# Nanobody substitutions against a hookworm saposin B-type protein

A loop tryptophan near the start of the chain is the most distinctive residue of this site, which otherwise lies largely on helices. The target is a saposin B-type domain-containing protein from Ancylostoma ceylanicum, and the binder is a nanobody. All structures and outcomes here are computed predictions, and real binding may differ.

Target sequence: MKIFLLLLIAAFGYVQPTKWSECEVCAFVMTSLRRVFGDDDLRDSCPDCLAPEALDRMVCDTLAEDTSDKDAIEFCYYLLRQVRSRDLIEEIMKLHPWYDRRTDRFCASEFELEDCRR

Starting nanobody: QVQLVESGGGSAQPGGSLRLSCAVSGSNVLVFRMGWFRQAPGKQRELVARIPIQIPRTNYADSVKGRFTISRDNGWNTVYLQSNSLKPEDSAVYYCNVRPWDYSSPERENYWGQGTQVTVSS

Here is the predicted structure of the unmutated complex.
Amino acid sequence: MKIFLLLLIAAFGYVQPTKWSECEVCAFVMTSLRRVFGDDDLRDSCPDCLAPEALDRMVCDTLAEDTSDKDAIEFCYYLLRQVRSRDLIEEIMKLHPWYDRRTDRFCASEFELEDCRR
Amino acid sequence: QVQLVESGGGSAQPGGSLRLSCAVSGSNVLVFRMGWFRQAPGKQRELVARIPIQIPRTNYADSVKGRFTISRDNGWNTVYLQSNSLKPEDSAVYYCNVRPWDYSSPERENYWGQGTQVTVSS
Repeated sequence: MKIFLLLLIAAFGYVQPTKWSECEVCAFVMTSLRRVFGDDDLRDSCPDCLAPEALDRMVCDTLAEDTSDKDAIEFCYYLLRQVRSRDLIEEIMKLHPWYDRRTDRFCASEFELEDCRR
Repeated sequence: QVQLVESGGGSAQPGGSLRLSCAVSGSNVLVFRMGWFRQAPGKQRELVARIPIQIPRTNYADSVKGRFTISRDNGWNTVYLQSNSLKPEDSAVYYCNVRPWDYSSPERENYWGQGTQVTVSS
């Protein structure tokens, strides 16, 4: 009975929730961080908005609005923890404030995401 | 406060094209996602297209795939909807939608433009 309800919900939607590859999640996170840390008004007016819990909300909760892919959402939080533990903000600030291929190369190199190499 | 300025609506013949624009401005607002919705008389507002600012990952309603293209200008916070091969059923009020992160409020708010009419005559 529950299986039939789940199948009906899936058939009702027809458009599967779009899965996010680890490469796409990484590019989303790094570009988000580049924009957040590059915003002088935010940094000057609300330094607490750059705290770990605030970044989790500003970056990964936003991703969670665009997908129901729980693995992608969990990977988003994992990447934020890696950025903090490896102190990567200075390197992220070298990226373009808008996505480009350098973001993919950074993700491929820093997190061994070979699907980003194209 | 976020300000949305829509333009580019109007009349078109079937098979014609229109380009809609939405300029987003406001201090202390980070924009994470932009999109277009439409509402025909007597119908609910429906998604047409959306794009996150962070990566070029677009989503389209099935009814517009291959005919409409969403794009943005880097550095100007402007989103466009190039609407080609227009049909009478595309007639609607088109709304720009912005999903910002407002760090002064934990609840995310959608901001909507005032709408621009698209009319495709038969």

Numbering is sequential along each chain, with no antibody scheme. Every substitution is in the binder, and each variant is built on and compared with the best design so far.

## Arginine 33 to methionine and arginine 99 to lysine

Changing arginine 33 to methionine and arginine 99 to lysine is predicted to be harmless. In CDR1, Met33 still touches target Asp66 but gives up the salt bridges to it and Glu65. In CDR3, Lys99 preserves a bridge to target Glu65. The starting design stays.

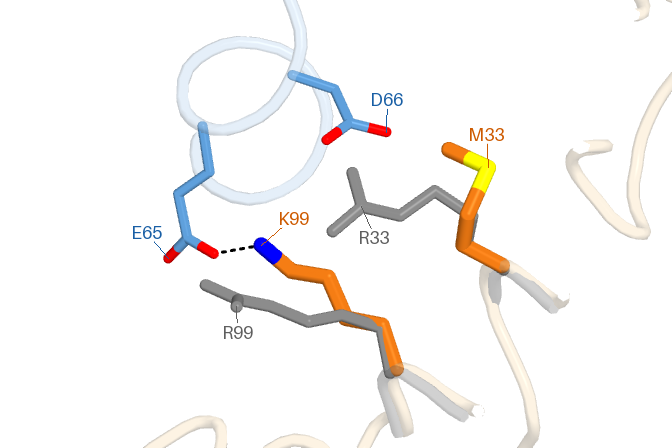
Arginine 33 to methionine and arginine 99 to lysine near target Glu65 and Asp66, with old side chains gray, new ones orange and target residues blue. Only one of the repeated predictions is pictured each time, with dashes for its possible hydrogen bonds; the description keeps to bonds found in a majority of the models.

## Arginine 99 to alanine

Arginine 99 to alanine leaves the modelled interface about level and is not kept. The salt bridge to target Glu65 disappears, perhaps cheaply because binder Arg33 and Arg108 also pair with that glutamate.

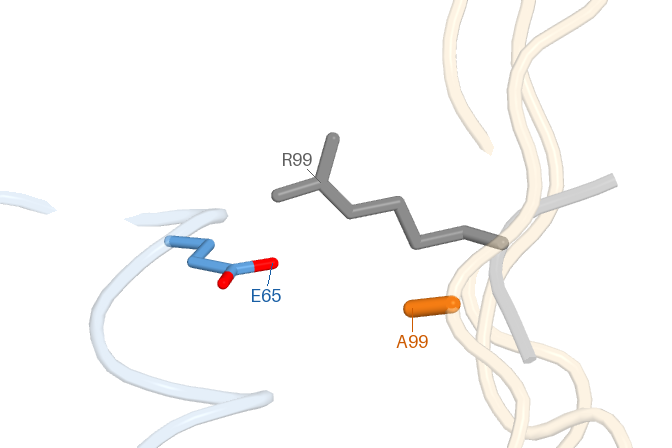
Arginine 99 to alanine beside target Glu65.

## Tyrosine 103 to phenylalanine and arginine 108 to lysine

Tyrosine 103 to phenylalanine with arginine 108 to lysine has a neutral predicted effect. In CDR3, Phe103 retains target Leu42 but loses Cys49, while Lys108 lacks the arginine's hydrogen bond to target Thr62 and salt bridge to Glu65. These contacts appear dispensable here, and neither substitution is adopted.

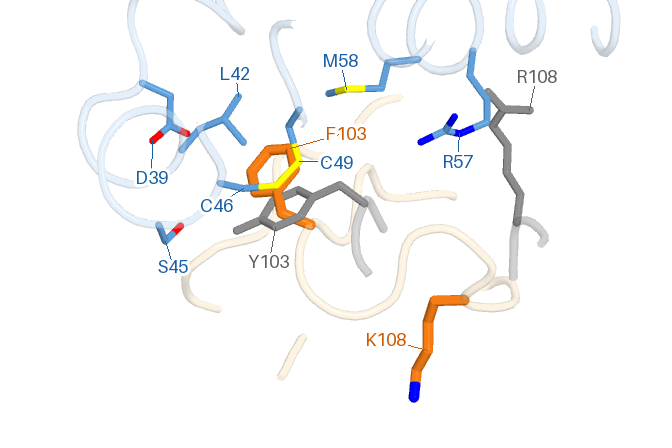
Tyrosine 103 to phenylalanine and arginine 108 to lysine, with target residues including Leu42, Cys49 and Met58.

## Leucine 30 to glycine and phenylalanine 32 to tryptophan

Leucine 30 to glycine with phenylalanine 32 to tryptophan scores level with the starting design, which remains. Gly30 gives up target Val36, while Trp32 trades target Thr62 for Ser32, Val36, Met58 and Val59. The larger ring may make up for the missing leucine in CDR1.

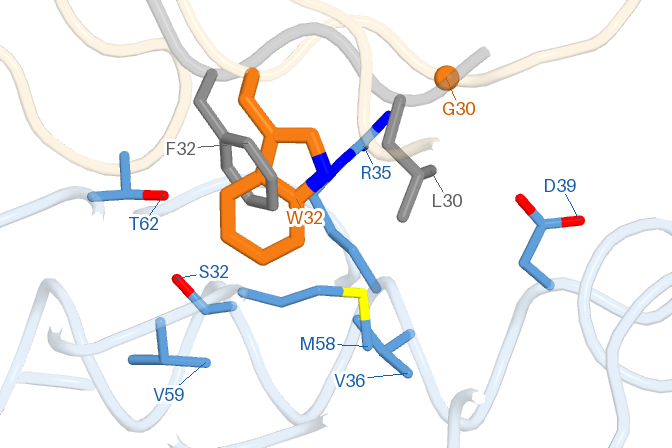
Leucine 30 to glycine and phenylalanine 32 to tryptophan near target Val36, Met58 and Thr62.

## Valine 31 to isoleucine and arginine 57 to glycine

With valine 31 to isoleucine and arginine 57 to glycine, the modelled interface deteriorates sharply, and no reliable binding arrangement emerges. Val31 in CDR1 only grazed target Arg35. Binder Arg57 in CDR2 hydrogen-bonded to the backbone of target Thr18 and Lys19, lay against Trp20 and paired with Glu24. Its loss is the likelier cause, though this pair cannot establish that.

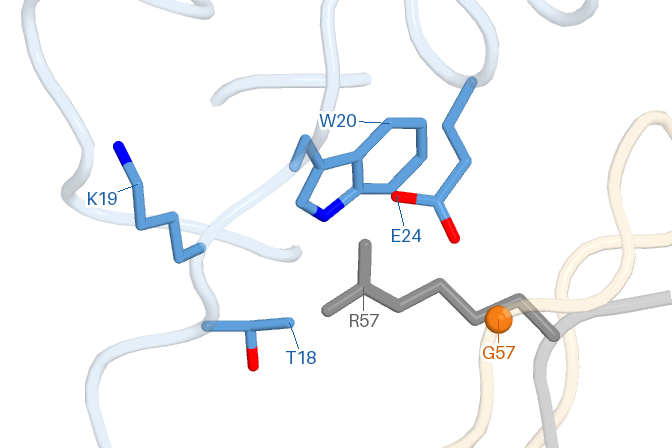
Arginine 57 to glycine near target Thr18, Lys19, Trp20 and Glu24.

## Proline 52 to asparagine

Proline 52 to asparagine comes out ahead in the prediction and becomes the best design so far. The CDR2 proline scarcely reached target Phe28, whereas Asn52 rests against it and hydrogen-bonds to target Asp66. A small amide appears to suit this mix of ring and acid, although binder Gln54 loses its hydrogen bond to target Ser32.

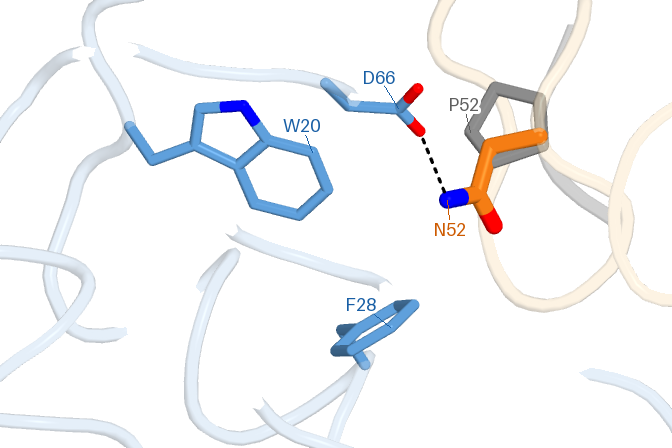
Proline 52 to asparagine among target Trp20, Phe28 and Asp66.

## Leucine 30 to aspartate

Leucine 30 to aspartate is predicted to be harmful. Packing against target Val36 and Asp39 gives way to a negative charge close to Asp39. Since glycine was tolerated here alongside Trp32, repulsion may matter more than the lost packing.

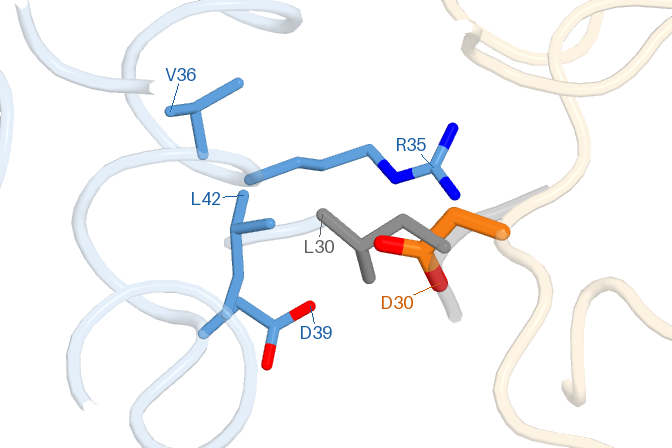
Leucine 30 to aspartate near target Val36 and Asp39.

## Arginine 57 to threonine

Arginine 57 to threonine scores far below the best design so far. Threonine hardly reaches target Glu24, contacts with target Trp20 and the Lys19 backbone vanish, and the binder shifts. This single substitution supports the inference that the long, positive side chain anchors CDR2.

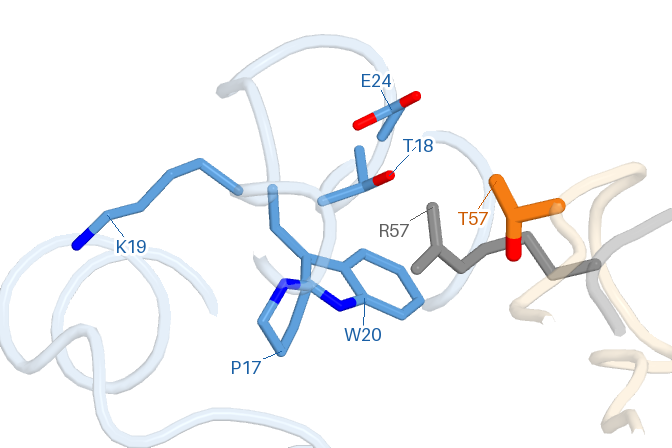
Arginine 57 to threonine near target Lys19, Trp20 and Glu24.

## Asparagine 52 to histidine

Asparagine 52 to histidine comes out behind in the prediction. His52 still hydrogen-bonds to target Asp66 but contacts Trp20 instead of Phe28, and binder Arg50 loses its salt bridge to Asp66. The ring may be too bulky for this space.

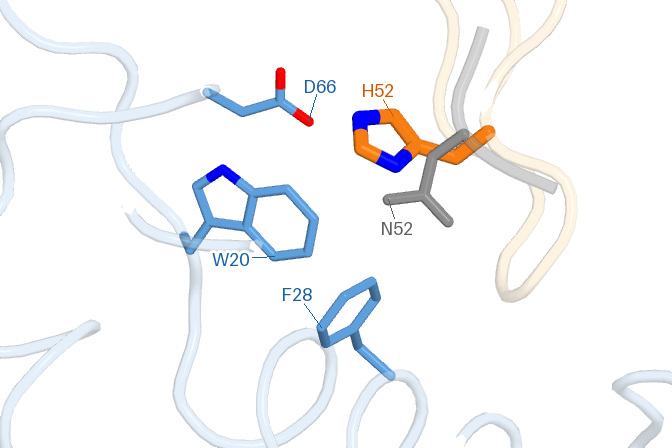
Asparagine 52 to histidine among target Trp20, Phe28 and Asp66.

## Asparagine 28 to histidine

Asparagine 28 to histidine makes little predicted difference and is not kept. This CDR1 position goes from brushing target Asp41 to resting against it, a contact that seems to add little.

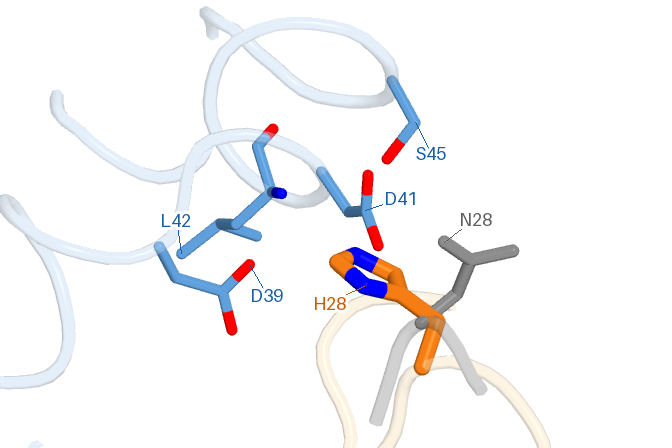
Asparagine 28 to histidine near target Asp39 and Asp41.

## Isoleucine 55 to glutamine

The predicted effect of isoleucine 55 to glutamine is negative. In CDR2, isoleucine fits among target Trp20, Glu24, Ala27, Phe28 and Tyr99. Glutamine loses Trp20 and Tyr99, and its polar amide probably suits this largely hydrophobic pocket poorly.

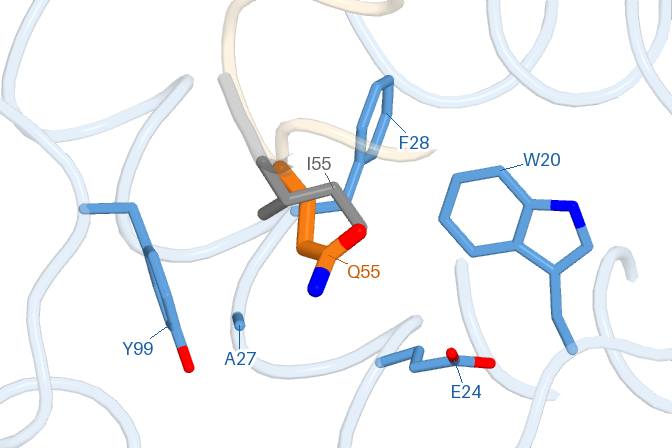
Isoleucine 55 to glutamine among target Trp20, Phe28 and Tyr99.

## Tryptophan 101 to aspartate

Tryptophan 101 to aspartate is predicted to be very harmful, leaving no dependable model of the complex. The CDR3 tryptophan covered target Ser32, Val36 and Met58. A small, charged side chain presumably cannot replace a broad ring on this mostly nonpolar surface.

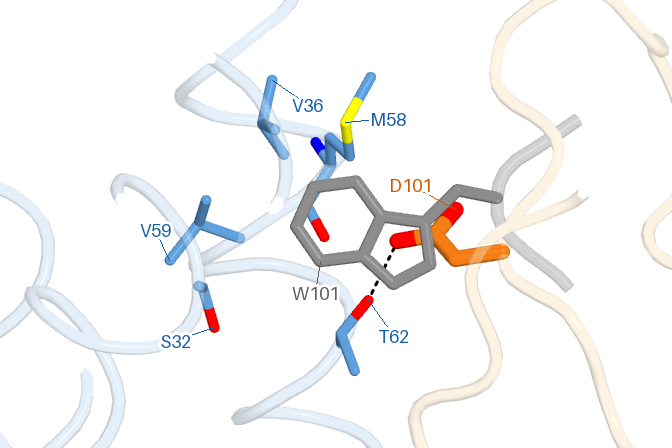
Tryptophan 101 to aspartate near target Ser32, Val36 and Met58.

## Glutamine 54 to serine

Glutamine 54 to serine comes out even in the prediction and is not adopted. This CDR2 position keeps its packing against target Phe28 and Thr31 and gains hydrogen bonds to Thr31, Ser32 and Arg35. The binder also shifts, and framework Arg72 leaves target Trp98, which may offset the gains.

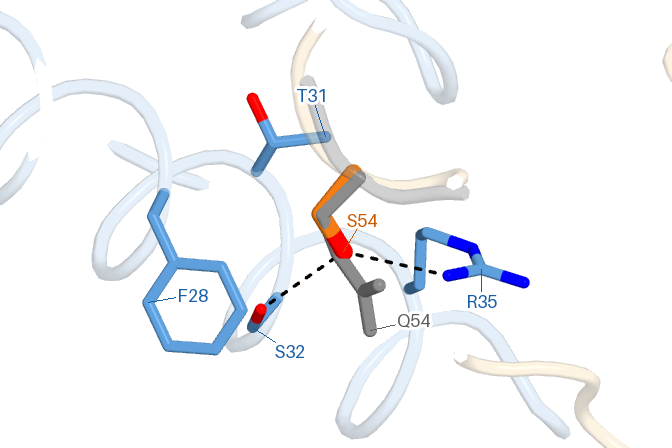
Glutamine 54 to serine near target Phe28, Thr31, Ser32 and Arg35.

## Proline 56 to glycine and tyrosine 103 to tryptophan

With proline 56 to glycine and tyrosine 103 to tryptophan, the modelled interface improves, and both are carried forward. Gly56 in CDR2 drops the proline's contact with target Tyr99. Position 103 moves from target Met58 to Leu42, Cys46 and Cys49, a nonpolar patch that plausibly suits the larger ring. Neither substitution is tested alone, so the credit cannot be divided.

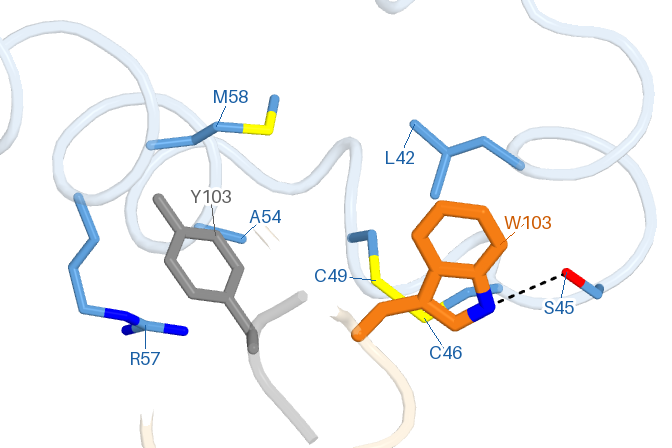
Tyrosine 103 to tryptophan near target Leu42, Cys46, Cys49 and Met58.

## Phenylalanine 32 to tyrosine

Phenylalanine 32 to tyrosine scores below the best design so far. Tyr32 keeps target Thr62, adds packing against Phe28 and Asp66, and hydrogen-bonds to Asp66 and the Thr62 backbone. Framework Asn74 loses target Trp98, but the contacts do not clearly explain the decline.

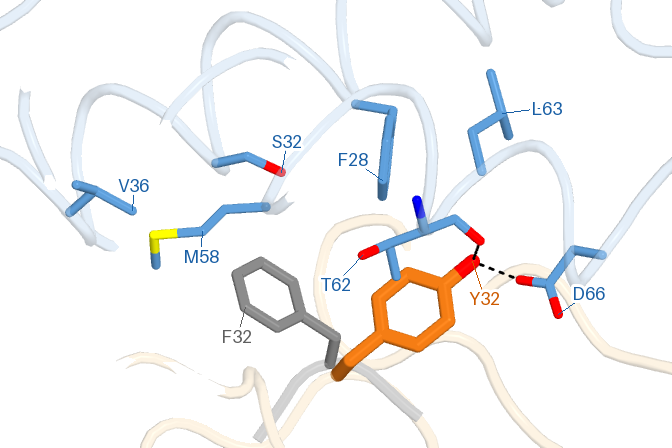
Phenylalanine 32 to tyrosine near target Phe28, Thr62 and Asp66.

## Arginine 99 to asparagine

Arginine 99 to asparagine is predicted to be harmless but is not kept. The salt bridge to target Glu65 goes, while binder Arg33 adds packing against that residue. As with alanine, the charge at position 99 appears optional.

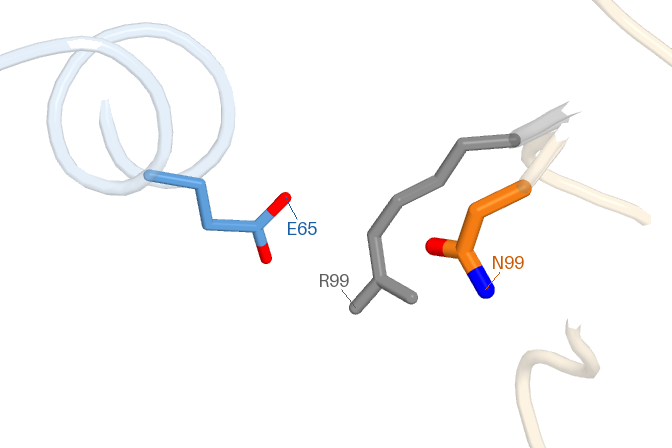
Arginine 99 to asparagine beside target Glu65.

## Proline 100 to alanine

Proline 100 to alanine is predicted to be helpful and is carried forward. Neither residue makes a lasting target contact, so the effect is probably indirect, perhaps through a freer CDR3 backbone. Binder Leu30, Phe32 and Arg33 gain packing against target Arg35, Phe28 and Asp66, respectively, although binder Asn52 loses its hydrogen bond to Asp66.

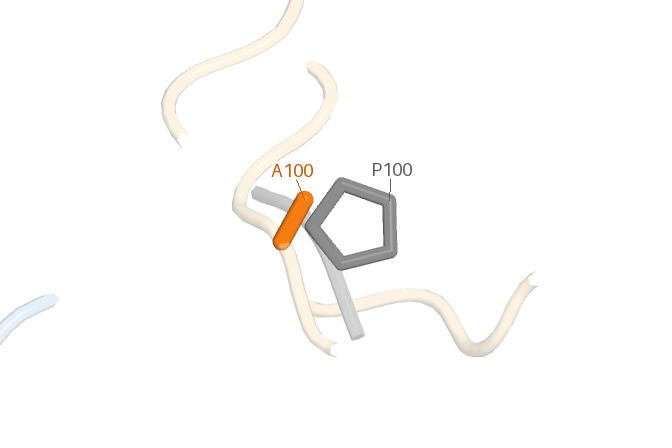
Proline 100 to alanine, with no target residue close enough to be drawn.

## Proline 106 to arginine

The modelled interface deteriorates with proline 106 to arginine. The CDR3 proline lies against target Cys46 and Cys49, while arginine keeps only Cys49. Binder Trp101 and Trp103 also rearrange their contacts, suggesting that the proline helps hold the loop on this patch.

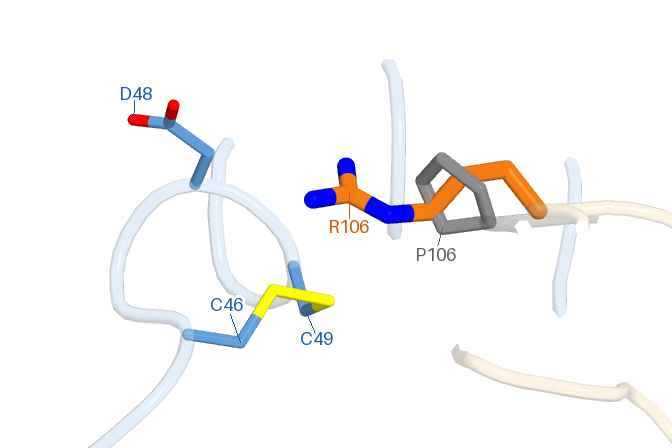
Proline 106 to arginine near target Cys46, Asp48 and Cys49.

## Isoleucine 55 to valine

Isoleucine 55 to valine comes out behind in the prediction. Valine retains target Trp20, Ala27 and Phe28 but misses Glu24 and Tyr99. Taken with the glutamine variant, this suggests that the pocket needs both hydrophobic character and enough bulk.

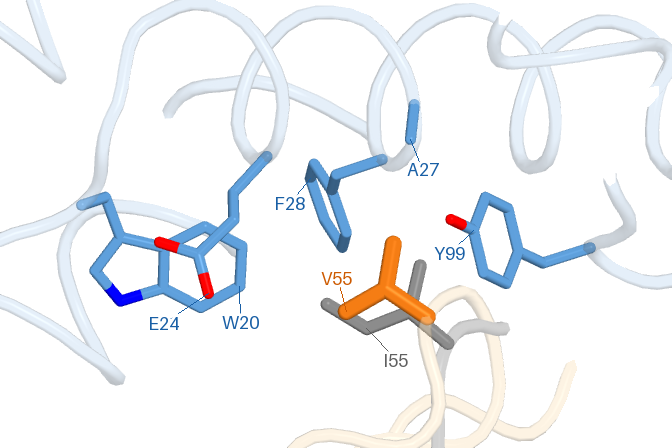
Isoleucine 55 to valine among target Trp20, Glu24, Phe28 and Tyr99.

## The resulting design

The best design overall carries proline 52 to asparagine, proline 56 to glycine, proline 100 to alanine and tyrosine 103 to tryptophan. It scores far above the start, with a confidently predicted interface.

Final sequence: QVQLVESGGGSAQPGGSLRLSCAVSGSNVLVFRMGWFRQAPGKQRELVARINIQIGRTNYADSVKGRFTISRDNGWNTVYLQSNSLKPEDSAVYYCNVRAWDWSSPERENYWGQGTQVTVSS

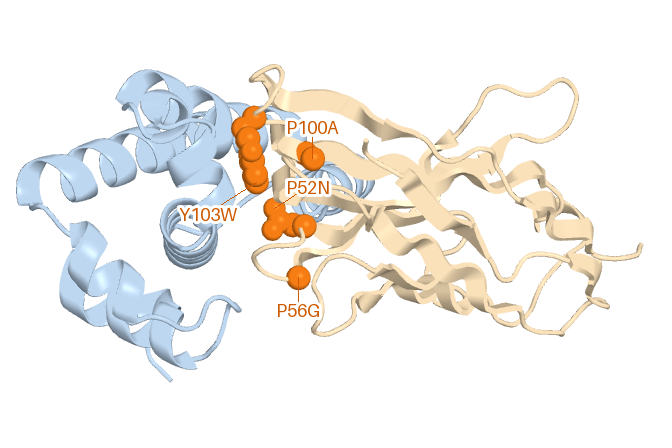
The final complex, with the target pale blue, the binder pale orange and side chains that differ from the start as orange spheres.

## What the predictions favor

In CDR2, the predictions favor a long, positive side chain at binder position 57, where arginine meets target Lys19, Trp20 and Glu24. They also favor isoleucine at 55 in the aromatic pocket and a compact asparagine at 52 against target Phe28.

In CDR3, they favor Trp101 over target Met58, Pro106 against the target's cysteines and alanine at 100. Tryptophan at 103, beside target Leu42 and Cys46, is favored in combination with Gly56. The individual salt bridges from binder positions 33, 99 and 108 appear more negotiable.

The predictions argue against shortening binder residue 57, placing aspartate at 30 or 101, and making 55 smaller or polar. Histidine at 52, tyrosine at 32 and arginine at 106 are also disfavored. Extra hydrogen bonds alone do not ensure a better modelled interface.